Interviewer: The target is a DsrE family protein from unclassified Allobranchiibius, and the binder is a nanobody, with both chains numbered sequentially.
Target sequence: MRIPDDQDPSVVMHLPDQTTLAAGLLSATNMRRELGQETVIEIVVQGAAVRHLCNDSDLSSTIKKTLLHGCTVAACGNSLRAQNLDPQLLIDGINVVPSAVAYVAQRQWRGAAYVRL
Starting nanobody: QVQLVESGGGLVQPGGSLRLSCAASGSFFSIINMGWYRQAPGKQRELVAHITSKGTTGYADSVKGRFTISRDNAKNTVYLQMNSLKPEDTAVYYCNEVMIYYRRGGLVVSPGLGSWGQGTQVTVSS

The predicted pose of the binder on its target:
């Protein structure tokens, strides 16, 4: 069981609203193709966009494909609470972080490249 | 950030049992994934077990069938029930948030970005 460390090249894609989620998922897949297998690619979703991360979402199959291509998705916990969403409804494999903006800052402190869409 | 306090360790004979507890602070415990790690002297810290916010669990091969991870969201606590303990289980045990990454070649479970706690010592000796 491998644990990634701070020296792995990494990207955090910050999606602060729902209007960019579908484009962000596509961009993450393209980024995986260009950056290779060793890069950590993490999509961080906040605001009302977290509603699309549930199993019944129109985007659920696209999100599952994005995960299978080796990209990671993190949902903002504060946003899930604000949307009254039960984390049990999230697509399997989505991480939850307490605060998206704090998490993005912490990832950047550890050397992650920041991409906002 | 989640602050974490491990407890429940001790000295036990081979074949014995211990139950570890991890008290977490913060209002987000019910929505984060949690894990137990251990570190023996001179060795790297290794993941022992994890539990998702949905209650799905996973275990290292060395502990399957002997250890059980569980969580109590009302108490913001994660437990590790350790049965049939062996001298090889001797280590300092730590809890932490876990992040789950999908990579080619399988699932990778990584610690969260917060600091480690002090841990709790488990010693299995006759």
């Amino acid at each position: 069981m491998r644990i990634p460390d701070d020296q792995d090249p990494s990207v955090v894609m910050h999606l602060p609203d729902q209007t960019t989620l579908a484009a962000g998922l596509l961009s993450a897949t393209n980024m995986r193709r260009e950056l290779g297998q060793e890069t950590v690619i993490e999509i961080v979703v906040q605001g009302a966009a977290v509603r699309h991360l549930c199993n019944d979402s129109d985007l659920s199959s696209t999100i599952k494909k994005t995960l299978l291509h080796g990209c990671t998705v993190a949902a903002c916990g504060n946003s899930l609470r604000a949307q009254n969403l039960d984390p049990q409804l999230l697509i399997d494999g989505i991480n939850v972080v307490p605060s998206a903006v704090a998490y993005v800052a912490q990832r950047q402190w550890r050397g992650a490249a920041y991409v906002r869409l | 950030q989640v602050q974490l306090v491990e407890s429940g360790g001790g000295l036990v004979q081979p074949g014995g049992s211990l139950r570890l507890s991890c008290a977490a602070s913060g209002s987000f415990f019910s929505i984060i994934n949690m894990g137990w790690y251990r570190q023996a002297p001179g060795k790297q810290r290794e993941l022992v077990a994890h539990i998702t916010s949905k209650g799905t669990t996973g275990y290292a091969d060395s502990v399957k069938g002997r250890f059980t991870i569980s969580r109590d969201n009302a108490k913001n606590t994660v437990y590790l029930q350790m049965n049939s303990l062996k001298p090889e289980d001797t280590a300092v045990y730590y809890c932490n948030e876990v992040m789950i990454y999908y990579r080619r070649g399988g699932l990778v479970v990584s610690p969260g970005l917060g600091s480690w706690g002090q841990g709790t010592q488990v010693t299995v000796s006759s």

Designer: Every structure and every effect on binding here is computed, inferred from how a structure prediction model scored the interface, and none is measured.

Interviewer: The start is the first incumbent. What happens to binding if we go with Y102W/L113P?

Designer: Both changes are in CDR3. Tyr102 packs on the target's Leu67 and Gly93; Leu113 packs on Tyr103, Gln106, Arg107 and Arg110, and its backbone hydrogen-bonds to Arg110. The prediction is roughly unchanged binding, so the incumbent stays. Trp102 moves to Gly70, and Pro113 keeps Tyr103 but adds Val97. New contacts, including His50 on Met1, may offset those lost.

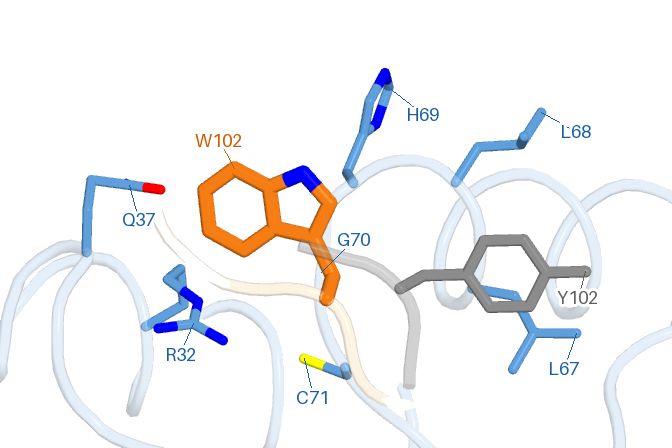
Close-up of Y102W near the target's Leu67 and Gly70, with the old side chain gray, the new one orange and the target blue. Here and below, any dashes link polar atoms that lie close in one sampled model; a bond that most other predictions lack is treated as absent in the text.

Interviewer: Rank R104H/P111K against the incumbent: which binds more strongly?

Designer: Arg104, in CDR3, packs on the target's Gln37, while Pro111 only grazes Ile3. Neither is predicted to be stronger, so nothing is carried forward. His104 still packs on Gln37 and adds a hydrogen bond, but Lys111 sits near the target's Arg110, where two positive charges should repel. The gain and the cost may cancel.

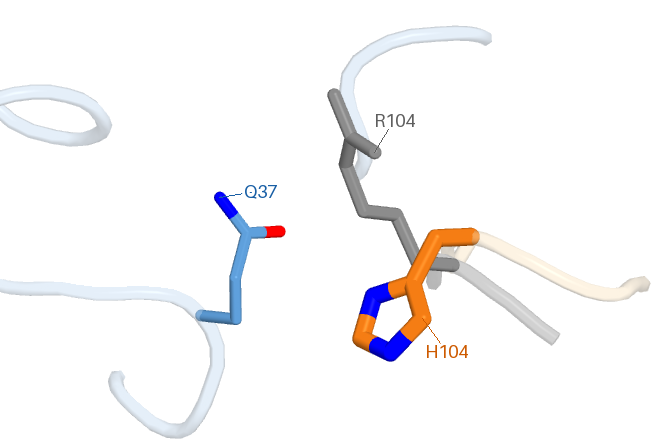
Close-up of R104H beside the target's Gln37.

Interviewer: Does binding get better or worse with K54Y/I100K?

Designer: Lys54, in CDR2, hydrogen-bonds to the backbone of the target's Gln88 and Leu90, packs on both, and forms a salt bridge with Asp92. Ile100, in CDR3, makes a backbone hydrogen bond to Asn95. Most likely neither, says the prediction, and the incumbent stays. Tyr54 keeps only packing on Gln88, while Lys100 keeps the backbone bond. The contacts don't explain why losing so much at 54 costs so little.

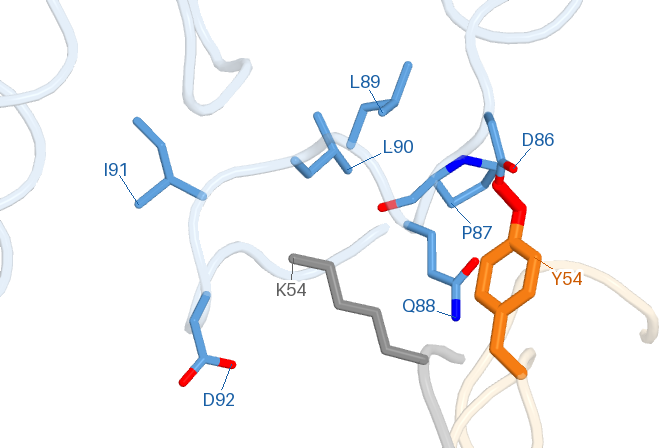
Close-up of K54Y by the target's Gln88, Leu90 and Asp92.

Interviewer: Does I31L/R104G bind more tightly than the incumbent?

Designer: Ile31, in CDR1, packs on the target's Gly77, Pro87 and Val96; Arg104 packs on Gln37. Yes, more tightly, by prediction, and this variant becomes the incumbent. Leu31 keeps Pro87 and Val96, and Gly104 makes a backbone hydrogen bond to Gln37. Neighbouring Arg103 gains a salt bridge with Glu38, a plausible source of the improvement, though the two changes can't be separated.

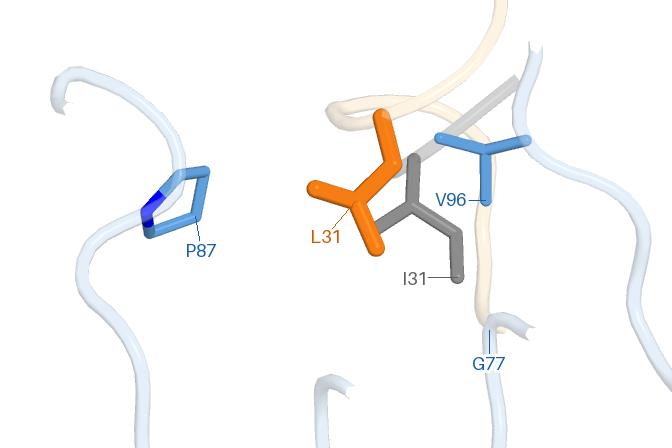
Close-up of I31L against the target's Pro87 and Val96.

Interviewer: With K54M/Y101M/R103D, is binding tightened or loosened?

Designer: Lys54 holds the backbone of the target's Gln88 and Leu90. Tyr101 packs on Pro4, Val40 and Thr72. Arg103 pairs with Glu38, though it also sits near Arg2. Loosened, and by a large margin, in the prediction; the incumbent stays. The model no longer settles on a placement for these residues. Asp103 would put a negative charge where Arg103 met Glu38, which may contribute, but three changes share the blame.

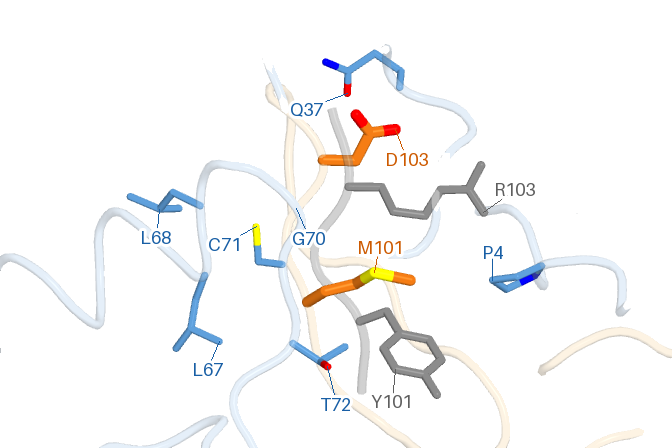
Close-up of Y101M and R103D near the target's Pro4, Gln37 and Thr72.

Interviewer: Does Y101F/V109T reduce binding?

Designer: Tyr101 has the contacts just described, and Val109, also in CDR3, packs on the target's Met1. No, the prediction is that it increases binding, and this is the new incumbent. Phe101 packs on Val40, Glu42 and Thr72, while Thr109 touches nothing steadily. Lys54 regains its salt bridge with Asp92, though Arg103 loses a hydrogen bond to the backbone of Glu38. It seems the ring at 101 matters more than its hydroxyl.

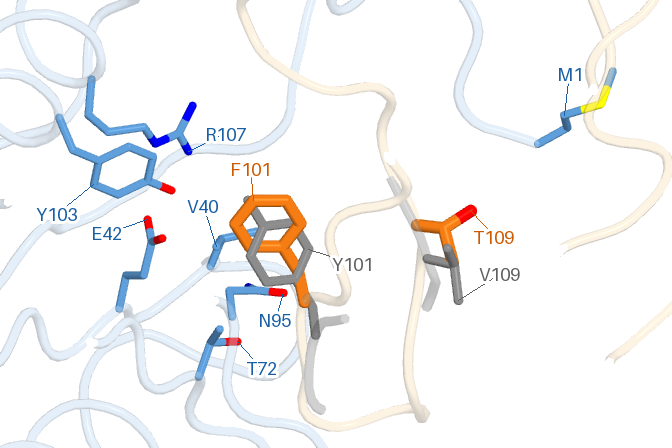
Close-up of Y101F and V109T, with the target's Met1, Val40, Glu42 and Thr72.

Interviewer: What happens to binding with S27K/I100V/Y102K?

Designer: Ser27, in CDR1, grazes the target's Arg81. Ile100 has its backbone bond to Asn95. Tyr102 now packs on Leu67, Gly70, Cys71, Thr72 and Gly93, with a backbone hydrogen bond to Thr72. Binding is predicted to get weaker, so the incumbent stays. Lys27 packs on Arg81 despite the like charge, and Val100 keeps its bond. Lys102 loses contact with Gly93 and Cys71; swapping an aromatic ring for a charged chain is a likely part of the cost.

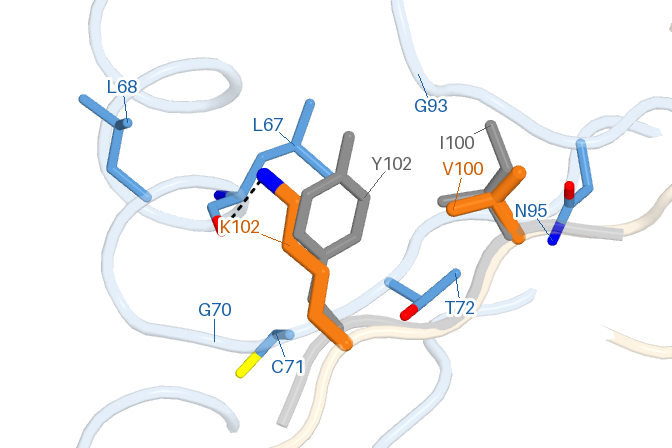
Close-up of Y102K and I100V, showing the target's Leu67, Gly70, Thr72 and Asn95.

Interviewer: Rank F28T/L31P/R103G against the incumbent.

Designer: Phe28, in CDR1, packs on the target's Gly77, Asn78, Arg81 and Pro98. Leu31 packs on Pro87 and Val96. Arg103 forms salt bridges with Asp8 and Glu38. The incumbent is predicted to bind far more strongly, and it stays. Thr28 and Pro31 make no steady contact, and Gly103 merely brushes Gly70. Losing two greasy contacts and a positive charge together probably outweighs new hydrogen bonds from Thr52 and Thr56 to Asp92.

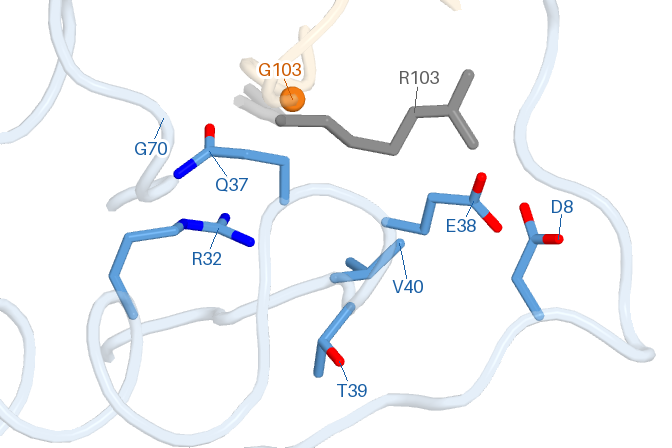
Close-up of R103G near the target's Asp8, Glu38 and Gly70.

Interviewer: Can you say whether F28R/I100L/L113Q makes binding better or worse?

Designer: Phe28 has the packing just listed, Ile100 its backbone bond to Asn95, and Leu113 packs on the target's Tyr103, Gln106 and Arg110. Better, most likely, by the model's reckoning, and this becomes the incumbent. Arg28 hydrogen-bonds to the backbone of Val96 and still packs on Pro98. Leu100 keeps its bond. Gln113 moves to Met1, packing on it and bonding to its backbone. Asn33 now bonds to Asn95, and Thr52 and Thr56 to Asp92. The added polar contacts may explain the gain, but no single change earns the credit.

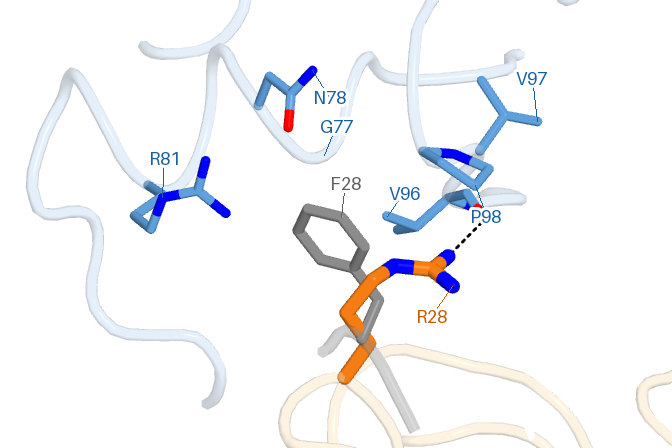
Close-up of F28R by the target's Arg81, Val96 and Pro98.

Interviewer: Does R28F/P111S bind more tightly than the incumbent?

Designer: Arg28 bonds to the backbone of the target's Val96, and Pro111 grazes Arg2. No, far less tightly, in the prediction; the incumbent stays. Phe28 returns to Gly77, Arg81 and Pro98, and Ser111 touches nothing steadily. The Val96 bond is gone, and so is Tyr102's bond to the backbone of Gly93. Packing by Phe28 apparently doesn't make up for lost polar contacts, though Ser111 may share the blame.

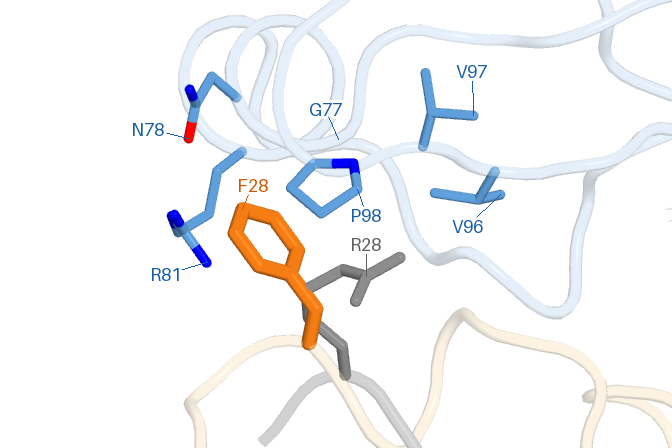
Close-up of R28F beside the target's Gly77, Arg81, Val96 and Pro98.

Interviewer: With M99T/Y102S, is binding tightened or loosened?

Designer: Met99, in CDR3, packs on the target's Asn95 and Tyr103. Tyr102 packs on five residues from Leu67 to Gly93 and hydrogen-bonds at Thr72 and Gly93. Loosened, and heavily, by prediction, so the incumbent stays. The model gives neither new residue a trustworthy position. Both side chains are smaller and less greasy, so lost packing is the likely reason.

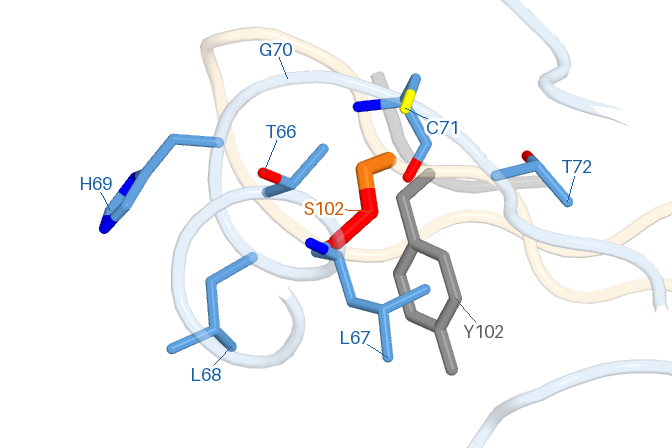
Close-up of Y102S around the target's Leu67, Gly70, Cys71 and Thr72.

Interviewer: Does N33Y/T56D/R103N reduce binding?

Designer: Asn33, in CDR1, bonds to the target's Asn95, and Thr56, in CDR2, to Asp92. Arg103 has its salt bridge with Glu38 and bonds to that residue's backbone. Yes, the model predicts a large reduction; the incumbent stays. No reliable placement emerges for the three. Asp56 would bring a negative charge towards Asp92, and Asn103 can't replace arginine's positive charge, so either could hurt.

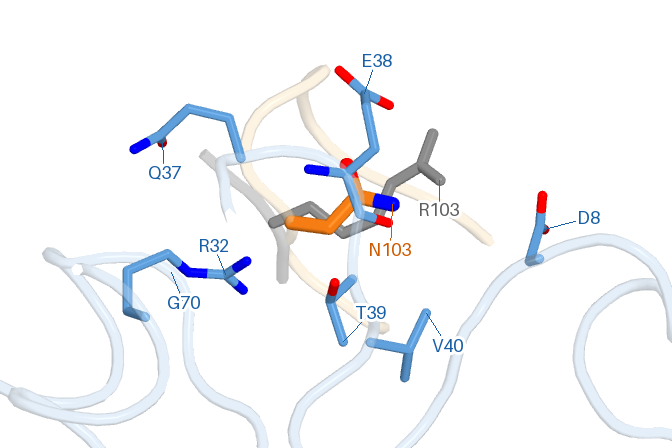
Close-up of R103N, laid onto the earlier design's pose, near the target's Asp8, Glu38 and Val40.

Interviewer: What happens to binding if we go with N33L/P111E?

Designer: Asn33 bonds to the target's Asn95; Pro111 barely meets Arg2. Binding is predicted to become much weaker, and the incumbent stays. Again the model can't place the new residues with confidence. Leucine's side chain can't hydrogen-bond to Asn95, a likely contributor, but Glu111's share is unknown.

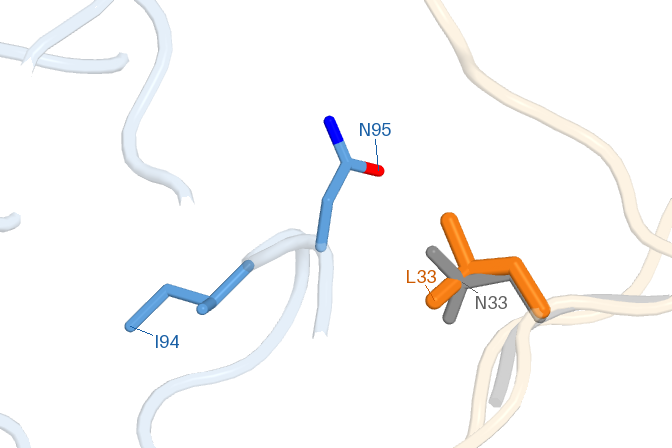
Close-up of N33L, laid onto the earlier design's pose, beside the target's Ile94 and Asn95.

Interviewer: Rank R28F/M99L/F101E against the incumbent.

Designer: Arg28 bonds to the backbone of the target's Val96, Met99 packs on Asn95 and Tyr103, and Phe101 packs on Pro4, Val40 and Glu42. The incumbent is predicted to be far stronger, and it stays. Phe28 keeps only Pro98, while Leu99 keeps both of methionine's contacts. Glu101 sits close to Glu42, and that like-charge clash is a probable part of the loss.

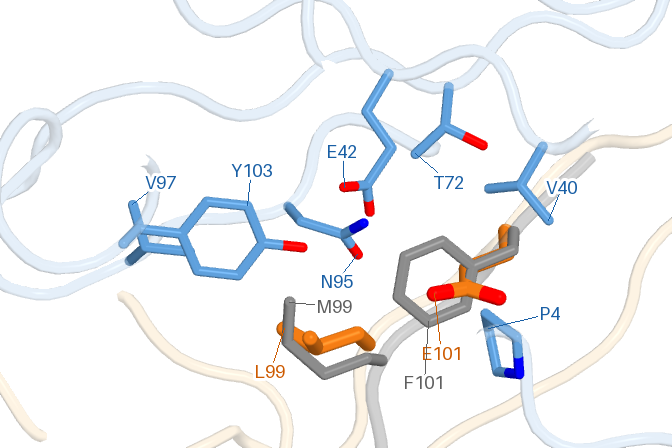
Close-up of F101E and M99L, with the target's Val40, Glu42, Asn95 and Tyr103.

Interviewer: Is binding better or worse with F101M/Y102V?

Designer: Phe101 and Tyr102 sit side by side in CDR3, with the contacts already given. Much worse, most likely, by prediction, so the incumbent stays. Met101 still packs on the target's Val40, Glu42 and Thr72. Val102 keeps Gly70, Cys71 and Thr72 but loses Leu67 and Gly93. Losing both aromatic rings is the likely reason, though the two can't be weighed separately.

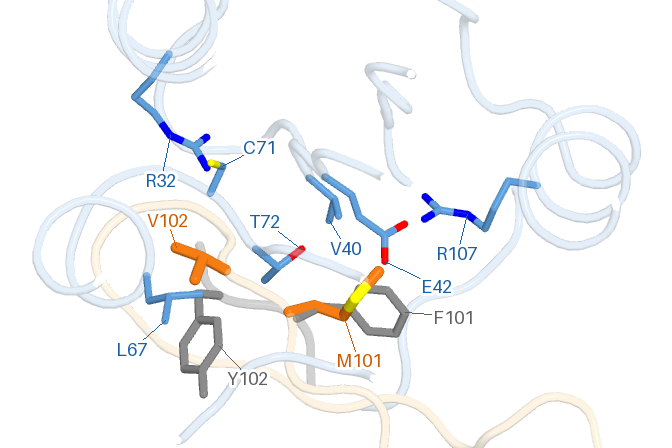
Close-up of Y102V and F101M near the target's Val40, Glu42, Leu67 and Thr72.

Interviewer: So which design finishes as the overall best?

Designer: The F28R/I100L/L113Q variant, which also carries I31L/R104G and Y101F/V109T. It is predicted to bind far more strongly than the start, with moderate confidence in the modelled interface.
Final nanobody: QVQLVESGGGLVQPGGSLRLSCAASGSRFSLINMGWYRQAPGKQRELVAHITSKGTTGYADSVKGRFTISRDNAKNTVYLQMNSLKPEDTAVYYCNEVMLFYRGGGLVTSPGQGSWGQGTQVTVSS

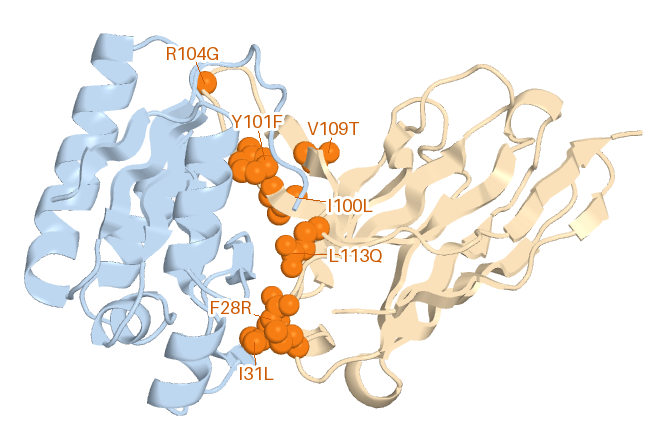
The whole final complex, with the target pale blue, the binder pale orange and the side chains that differ from the start as orange spheres.

Interviewer: What does this target want from a binder?

Designer: The predictions favor a CDR3 that carries most of the interface:
At 101 they favor an aromatic ring against Val40; methionine and glutamate appear only in variants that fall far behind. At 102 they favor tyrosine: tryptophan comes out level, while lysine, serine and valine all sit in weaker variants. At 103 they favor arginine facing Glu38, since aspartate, glycine and asparagine each come with a large loss. Position 100 is more tolerant, because its contact with Asn95 comes from the backbone.

Interviewer: And the other loops?

Designer: In CDR1, they favor arginine at 28, leucine at 31 and asparagine at 33. In CDR2, Lys54 and Thr56 suit the area around Asp92, although tyrosine at 54 comes out level in one pairing. Avoid negative charge facing Glu38, Glu42 or Asp92, and avoid trimming the side chains at 101 to 103. Most of these changes were tried in company, so treat each preference as a lead, not a settled rule.